How do you grip a protein surface on which acidic side chains, which favor water, lie right beside nonpolar ones, which favor burial? That is the problem posed by this site on a DUF1801 domain-containing protein from Bacillales, and the binder facing it is a nanobody. Every gain, loss and unchanged result below, like every structure, is computed rather than measured.

Target sequence: MNQQVTDYIQNITNESQVEVCKRIRQLIHENIPNVEEQVKYKQAFYSILGKQVCVYFPAKDWINVTLFQAANLEAPAGFFEKSDHADRKTIKIRNGKEFDFDVLAGLFKKLGEAQ

Starting nanobody: QVQLVESGGGLVQPGGSLRLSCAASGFTAEEIRNYKMGWFRQAPGQGLEAVAAIYIIVDYSYYADSVKGRFTISRDNSKNTLYLQMNSLRAEDTAVYYCAAGKPVGSSSPRYFDYWGQGTLVTVSS

Predicted starting complex, target first:
């Protein structure tokens, strides 16, 4: 576990967002083998062999999660933010809203398998 | 009009195996892809416990720690049938087992499952 990412998460002022980011970090390590983590571009940044895989960051009212190399990923209706042609998928985990982290775990697993 | 019907419960000795089935009807093929399906159980005098779930579109399975390595959840898409293969059964697995389906909008709590079967009794006793 990278201390830079630990400090990044601990410095988030909204306590519920700290817990969400801890959960996302846990799910990434559980489901994406050999992932490297760092802080880059003011985001929690994850890569495999130099290729970016996902990032997350706290926005004011949500945690933003972006999956890269994601053209073939599918999710339940409404799970991804709308996008025209991204080889990336964005998920917003909104403060105070329920969220199914097992769907996110499944997406991370598929993303890891595609590497 | 959505119905879930469990079958396959019964009496088995410790160390034995059972396979539960859950026939699902009333879903369109497109509709079912957006659901999670799972098994819950309730032992006498206890609350509902999530046992296993499958997230159809992401092909991801969850297992409770108490059943990992012993139980396998699977689905036959052509028959809209959910299975729970239960191996190495123990007395503490004795419960009524329920099939359930819900949209994946929250935790594995029973409140996020919209459809429920009637339950099938599994008794593990020497």
């Amino acid at each position: 576990m990278n201390q830079q990412v630990t400090d990044y998460i601990q410095n988030i002022t909204n306590e519920s967002q700290v817990e969400v980011c801890k959960r996302i970090r846990q799910l990434i390590h559980e489901n994406i083998p050999n992932v490297e983590e760092q802080v880059k571009y003011k985001q929690a940044f994850y890569s495999i062999l130099g290729k970016q895989v996902c990032v997350y960051f706290p926005a004011k009212d949500w945690i933003n999660v972006t999956l890269f190399q994601a053209a073939n990923l599918e999710a339940p209706a409404g799970f991804f933010e709308k996008s025209d042609h991204a080889d990336r998928k964005t998920i917003k985990i909104r403060n105070g809203k329920e969220f199914d982290f097992d769907v996110l775990a499944g997406l991370f697993k598929k993303l890891g398998e595609a590497q | 009009q959505v119905q879930l019907v469990e079958s396959g419960g019964g009496l088995v000795q410790p160390g034995g195996s059972l396979r539960l089935s859950c026939a699902a009807s009333g879903f369109t093929a497109e509709e079912i892809r957006n659901y999670k399906m799972g098994w819950f159980r309730q032992a006498p005098g206890q609350g509902l416990e999530a046992v296993a779930a499958i997230y159809i579109i992401v092909d991801y399975s969850y297992y409770a720690d108490s059943v990992k390595g012993r139980f396998t959840i699977s689905r036959d898409n052509s028959k809209n049938t959910l299975y729970l293969q239960m191996n190495s059964l123990r007395a503490e697995d004795t419960a009524v087992y329920y099939c359930a389906a819900g949209k994946p909008v929250g935790s594995s709590s029973p409140r996020y499952f919209d459809y429920w079967g009637q339950g099938t009794l599994v008794t593990v006793s020497s």

Residues are numbered sequentially along each chain, without an antibody scheme. In the binder's CDR1, R33 and K36 form salt bridges with target E74 and D100 respectively, and N34 hydrogen-bonds to the backbone of target A77. In CDR2, I57 covers the target's E74–P76 loop, while Y55, V58 and Y60 lie along the helix carrying D102. In CDR3, P104 rests against target P76, D100 and V103, and R111 and Y112 engage target E98. This nanobody is the first baseline, and each design adds one mutation to the baseline of the moment.

With Y55K, the binder is predicted to hold the target far less avidly. The tyrosine hydrogen-bonds to target D100 and D102 and leans against V103, whereas the lysine variant cannot be placed reliably. A positive charge looks attractive beside two aspartates, but partly burying it near V103 may cost more than it returns.

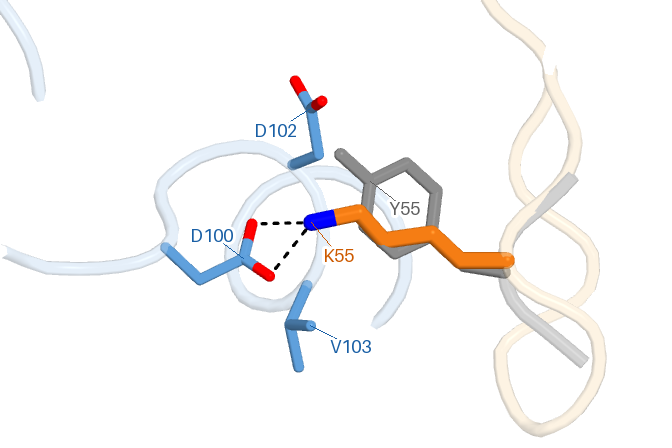
Y55K near target D100, D102 and V103, with the old side chain gray, the new one orange and target residues blue. Only one of the repeated predictions is pictured each time, with dashes for its possible hydrogen bonds; the description keeps to bonds found in a majority of the models.

In the Y55I variant, modelled recognition of the target is better. Isoleucine gives up the hydrogen bonds but stays against target D102 and V103. Elsewhere, binder Y62 comes to rest on D102 and binder R111 loses its salt bridge to E98. A compact nonpolar side chain seems to fit well enough to offset the polar losses, and Y55I enters the baseline.

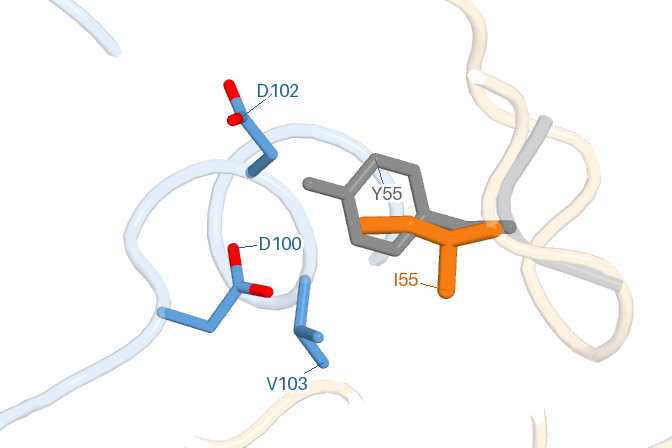
Y55I beside target D100, D102 and V103.

The way I read the prediction, Y112K is a loss for binding. Tyrosine lies against target E98 and hydrogen-bonds to it, while the flexible lysine finds no lasting partner despite its complementary charge. A new hydrogen bond from binder S107 to the backbone of target K92 apparently does not compensate.

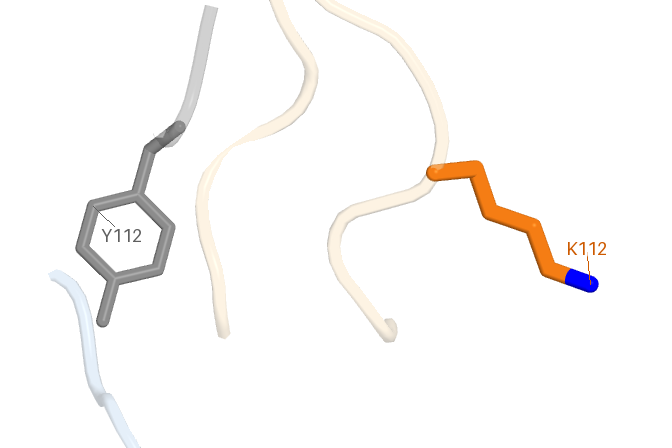
Y112K, with the old binder laid onto the new pose and no target residue close enough to draw.

If V105Y is engineered into this binder, the target is expected to find it a looser partner. Valine and tyrosine both only graze target E98, F99 and D100, so the contacts do not explain the decline.

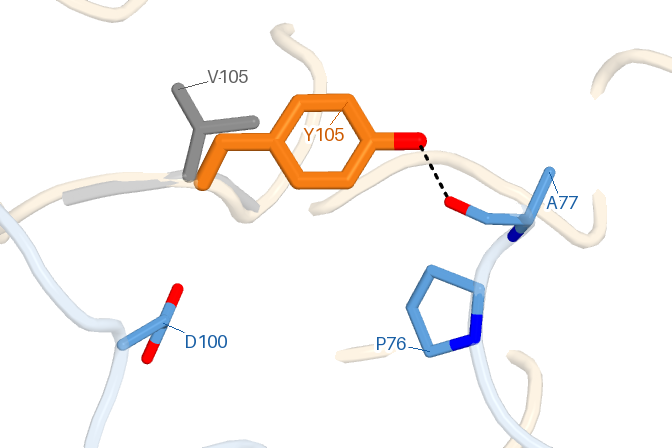
V105Y near target P76, A77 and D100.

For I57Y, the computed consequence is that binding worsens sharply. Isoleucine fits against target E74, A75 and P76, but with tyrosine no dependable arrangement of the complex emerges. The larger ring may simply lack room against this loop.

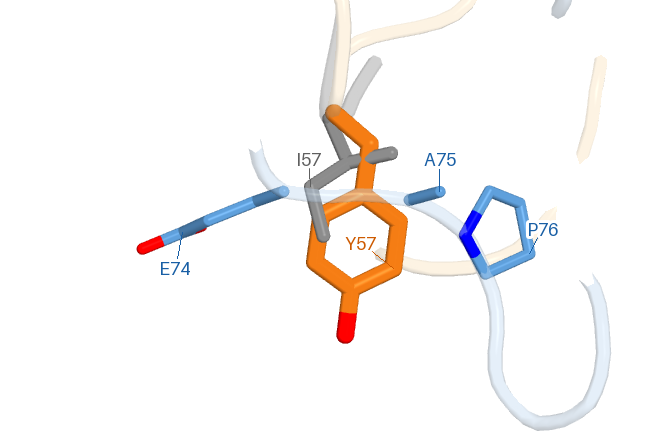
I57Y beside target E74, A75 and P76.

With Y60H, the binder may well bind less avidly, according to the prediction. Both rings contact target D102, A105 and G106, so no lost partner accounts for the result. The smaller, more polar histidine perhaps covers this face of the helix less well.

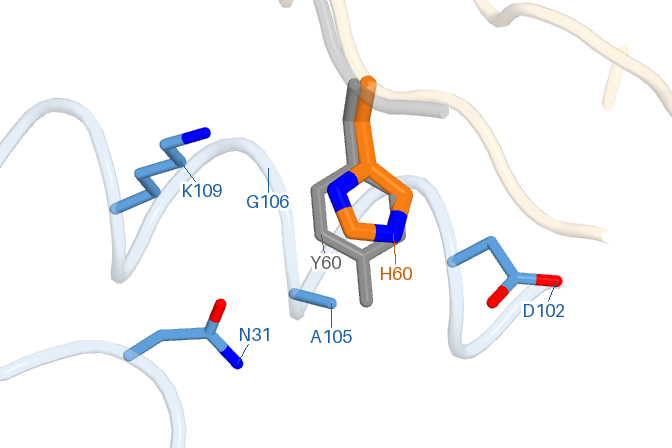
Y60H among target N31, D102, A105, G106 and K109.

In the binder's G106D variant, predicted recognition is much poorer. Glycine only brushes the target's E98–D100 stretch, whereas aspartate presses against F99 and F101. Binder K36 gains a salt bridge to target D102 and binder V105 a backbone hydrogen bond to D100, but binder P104 leaves target P76. Added contacts can mislead: an acid near an acidic loop, or the loss of glycine's backbone freedom, may outweigh them.

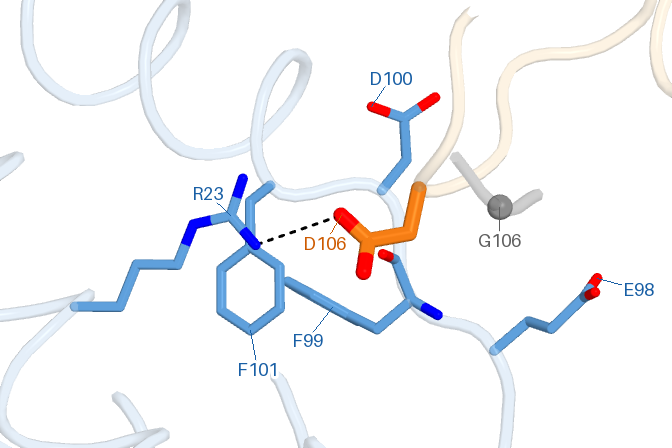
Binder G106D near target R23, E98, F99, D100 and F101.

As I see the model, P104H is a setback for binding. Histidine keeps proline's contacts with target P76 and V103 but loses D100, and binder N34 no longer hydrogen-bonds to target A77. Proline's rigid ring may set a CDR3 shape that also lets CDR1 sit properly.

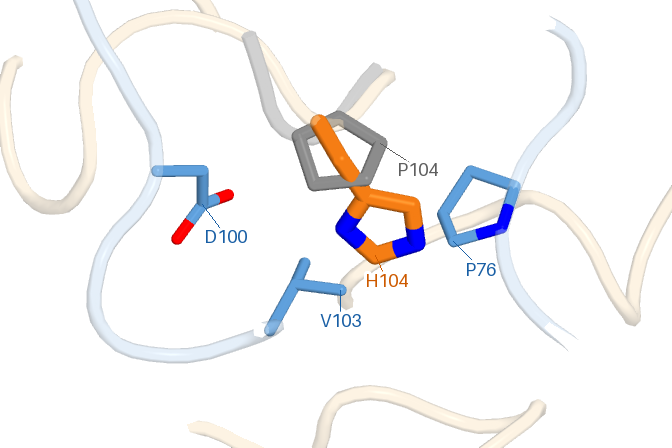
P104H beside target P76, D100 and V103.

If V58I is built in, the target is predicted to find the binder a tighter partner. Valine touches target G106 and L107, while isoleucine touches V103 and G106. Binder Y60 also reaches target K109, and binder Y62 gains a hydrogen bond to D102. One extra carbon plausibly seats CDR2 better on the helix, where the target's glycine leaves room. V58I joins Y55I in the baseline.

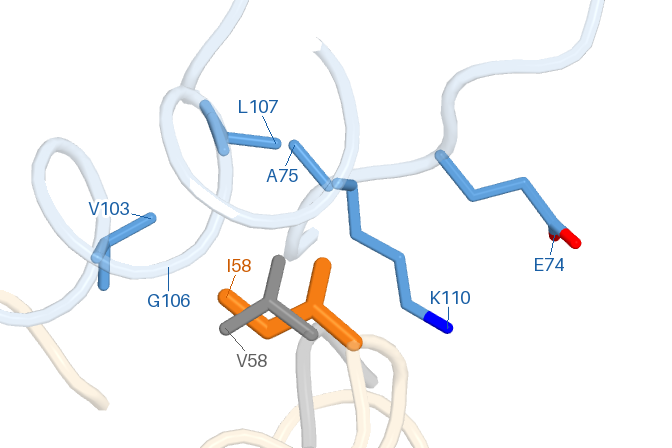
V58I among target E74, A75, V103, G106, L107 and K110.

For R33H, the modelled consequence is weaker binding. Arginine forms a salt bridge with target E74, and histidine makes no persistent contact. Being shorter and mostly uncharged, it probably lacks both the reach and the attraction.

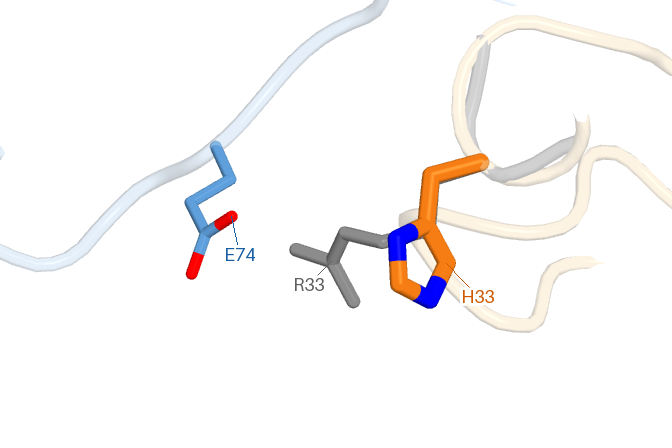
R33H near target E74.

With I55H, the binder is expected to bind far less avidly. Isoleucine sits against target D102 and V103, but the histidine design has no trustworthy placement on the target. As with lysine, a polar group may be poorly tolerated so near V103.

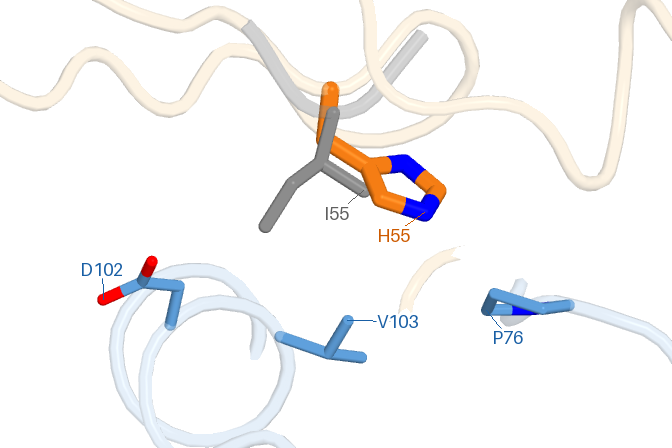
I55H beside target P76, D102 and V103.

In the I55Y variant, which restores the starting residue, computed recognition is much poorer. Tyrosine keeps contact with target D102 and V103 and regains its hydrogen bond to D100, while binder Y62 loses its own to D102. Isoleucine has now outperformed lysine, histidine and tyrosine, suggesting that a compact nonpolar fit matters more here than hydrogen bonding.

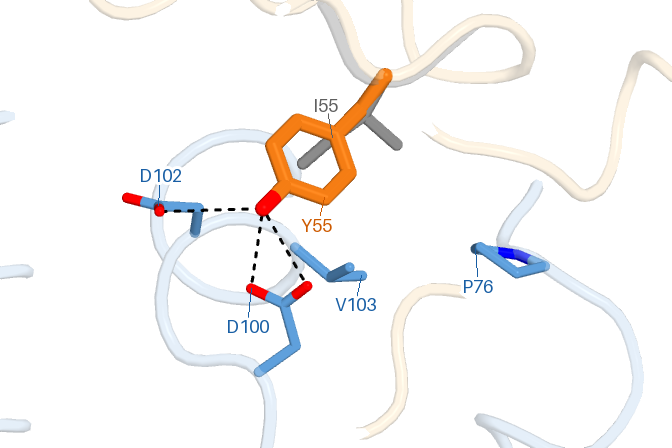
I55Y beside target P76, D100, D102 and V103.

To my eye, the prediction makes Y112S a loss for binding. Serine retains a hydroxyl but keeps neither the hydrogen bond nor the close contact with target E98. Taken with Y112K, this suggests that the ring both supplies contact surface and holds the hydroxyl within reach.

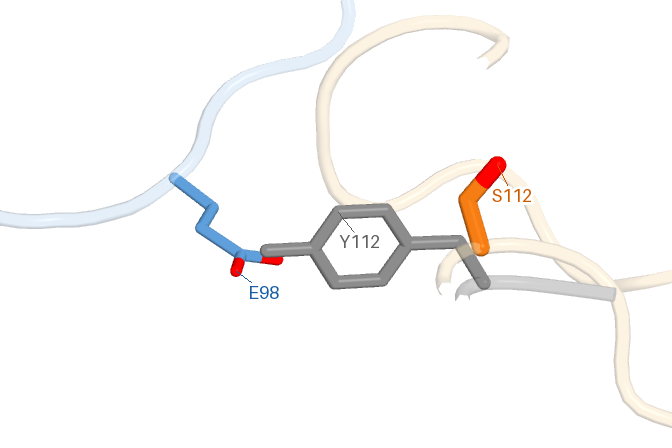
Y112S near target E98.

If S108R is introduced, the target is expected to find the binder a tighter partner. Serine scarcely reaches target D102, whereas arginine forms a salt bridge with it. Binder Y62 loses its hydrogen bond to the same aspartate, apparently a worthwhile trade for a long, charged side chain spanning the gap. S108R is carried into the baseline.

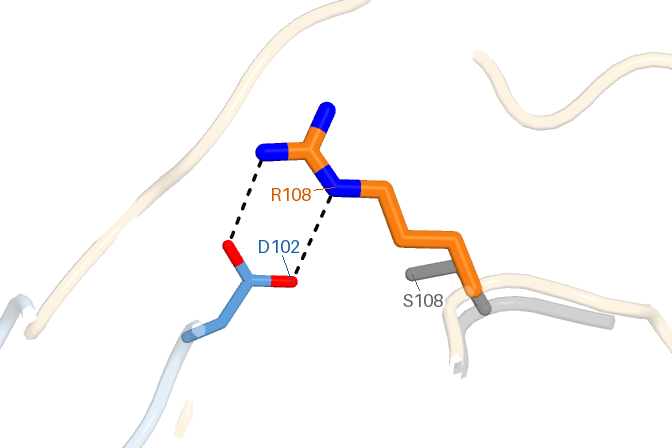
S108R near target D102.

For I58K, the predicted consequence is much weaker binding. Isoleucine lies against target V103 and G106, and the lysine design settles into no convincing complex. The likely cause is a charge pushed into a largely nonpolar patch.

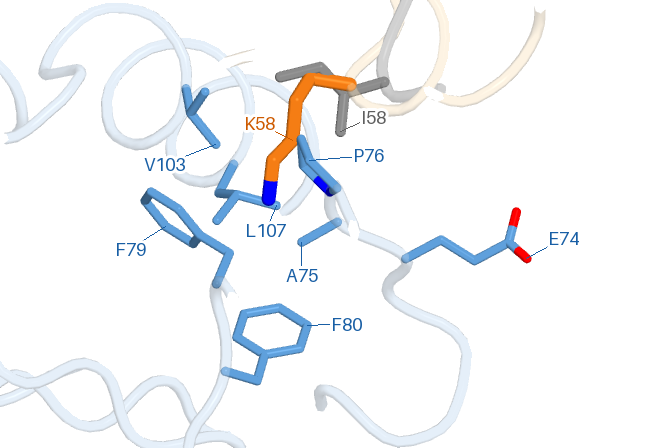
I58K laid onto the earlier design's pose, among target E74, A75, P76, F79, F80, V103 and L107.

With Y60H, now made on the newer baseline, the modelled binder holds the target about as before. Tyrosine contacts target D102, A105, G106 and K109, while histidine keeps only G106. The contacts do not explain why the mutation costs less than it did earlier, though the intervening V58I and S108R may reduce reliance on this ring. The baseline keeps tyrosine.

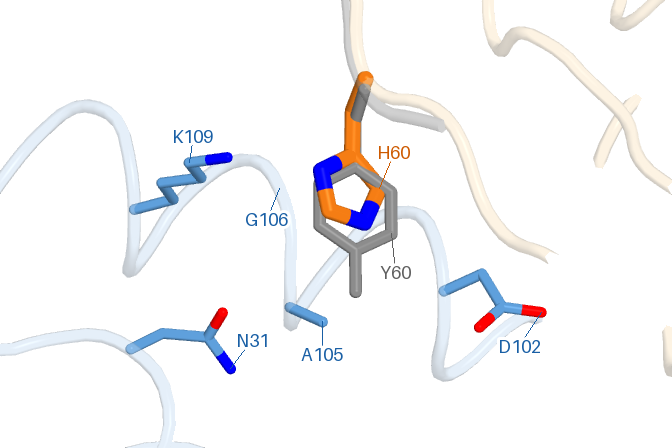
Y60H on the newer baseline, among target N31, D102, A105, G106 and K109.

In the R108Y variant, predicted recognition is far poorer. Tyrosine touches target D102 and hydrogen-bonds to it, but the salt bridge is gone. Binder Y60 also loses target K109, and binder Y62 loses D102. Since serine and tyrosine both trail arginine, positive charge probably matters here, and the ring may disturb its neighbors as well.

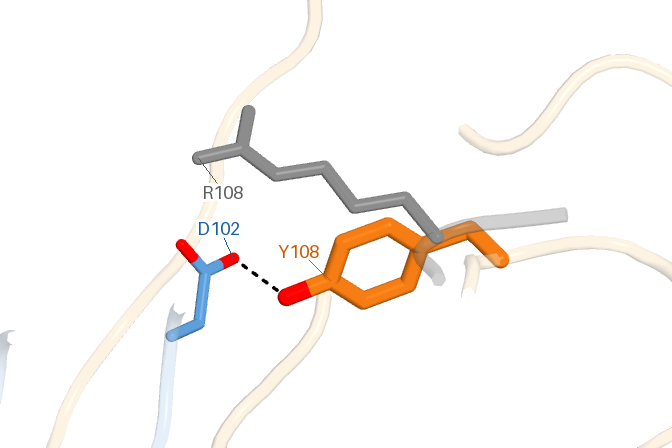
R108Y near target D102.

The best design overall is Y55I/V58I/S108R, which is predicted to bind far better than the starting nanobody and has a confidently modelled interface.

Final sequence: QVQLVESGGGLVQPGGSLRLSCAASGFTAEEIRNYKMGWFRQAPGQGLEAVAAIIIIIDYSYYADSVKGRFTISRDNSKNTLYLQMNSLRAEDTAVYYCAAGKPVGSRSPRYFDYWGQGTLVTVSS

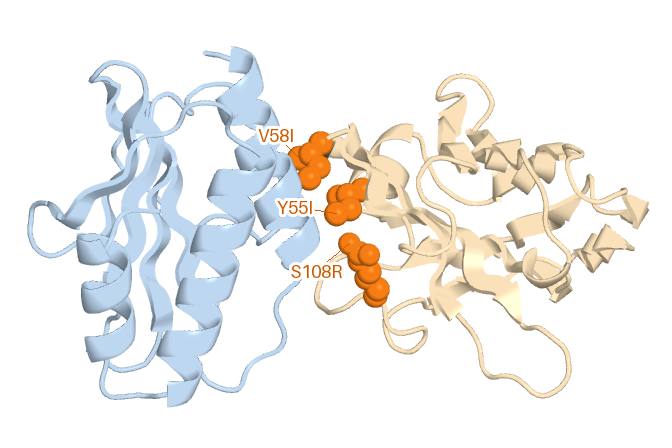
The whole final complex, with the target pale blue, the binder pale orange and the Y55I/V58I/S108R side chains as orange spheres.

Against this target, the predictions favor a center of branched nonpolar side chains in CDR2: I55 and I58 on the helix around target V103, and I57 on the E74–P76 loop. Around that center they favor long positive side chains that reach particular acids, with binder R33 meeting E74 and R108 meeting D102. In CDR3 they also prefer proline at 104, valine over tyrosine at 105, glycine over aspartate at 106, and tyrosine at 112 for target E98. The value of binder Y60 depends on its background, while N34, K36 and Y62 make contacts whose worth is untested.

The predictions argue against lysine at binder position 55 or 58, against the rings tried at 55 and 57, and against giving up either arginine's salt bridge. Nearby acids are not enough to justify a positive charge, which appears to help only where it can reach a partner and leave the nonpolar center intact.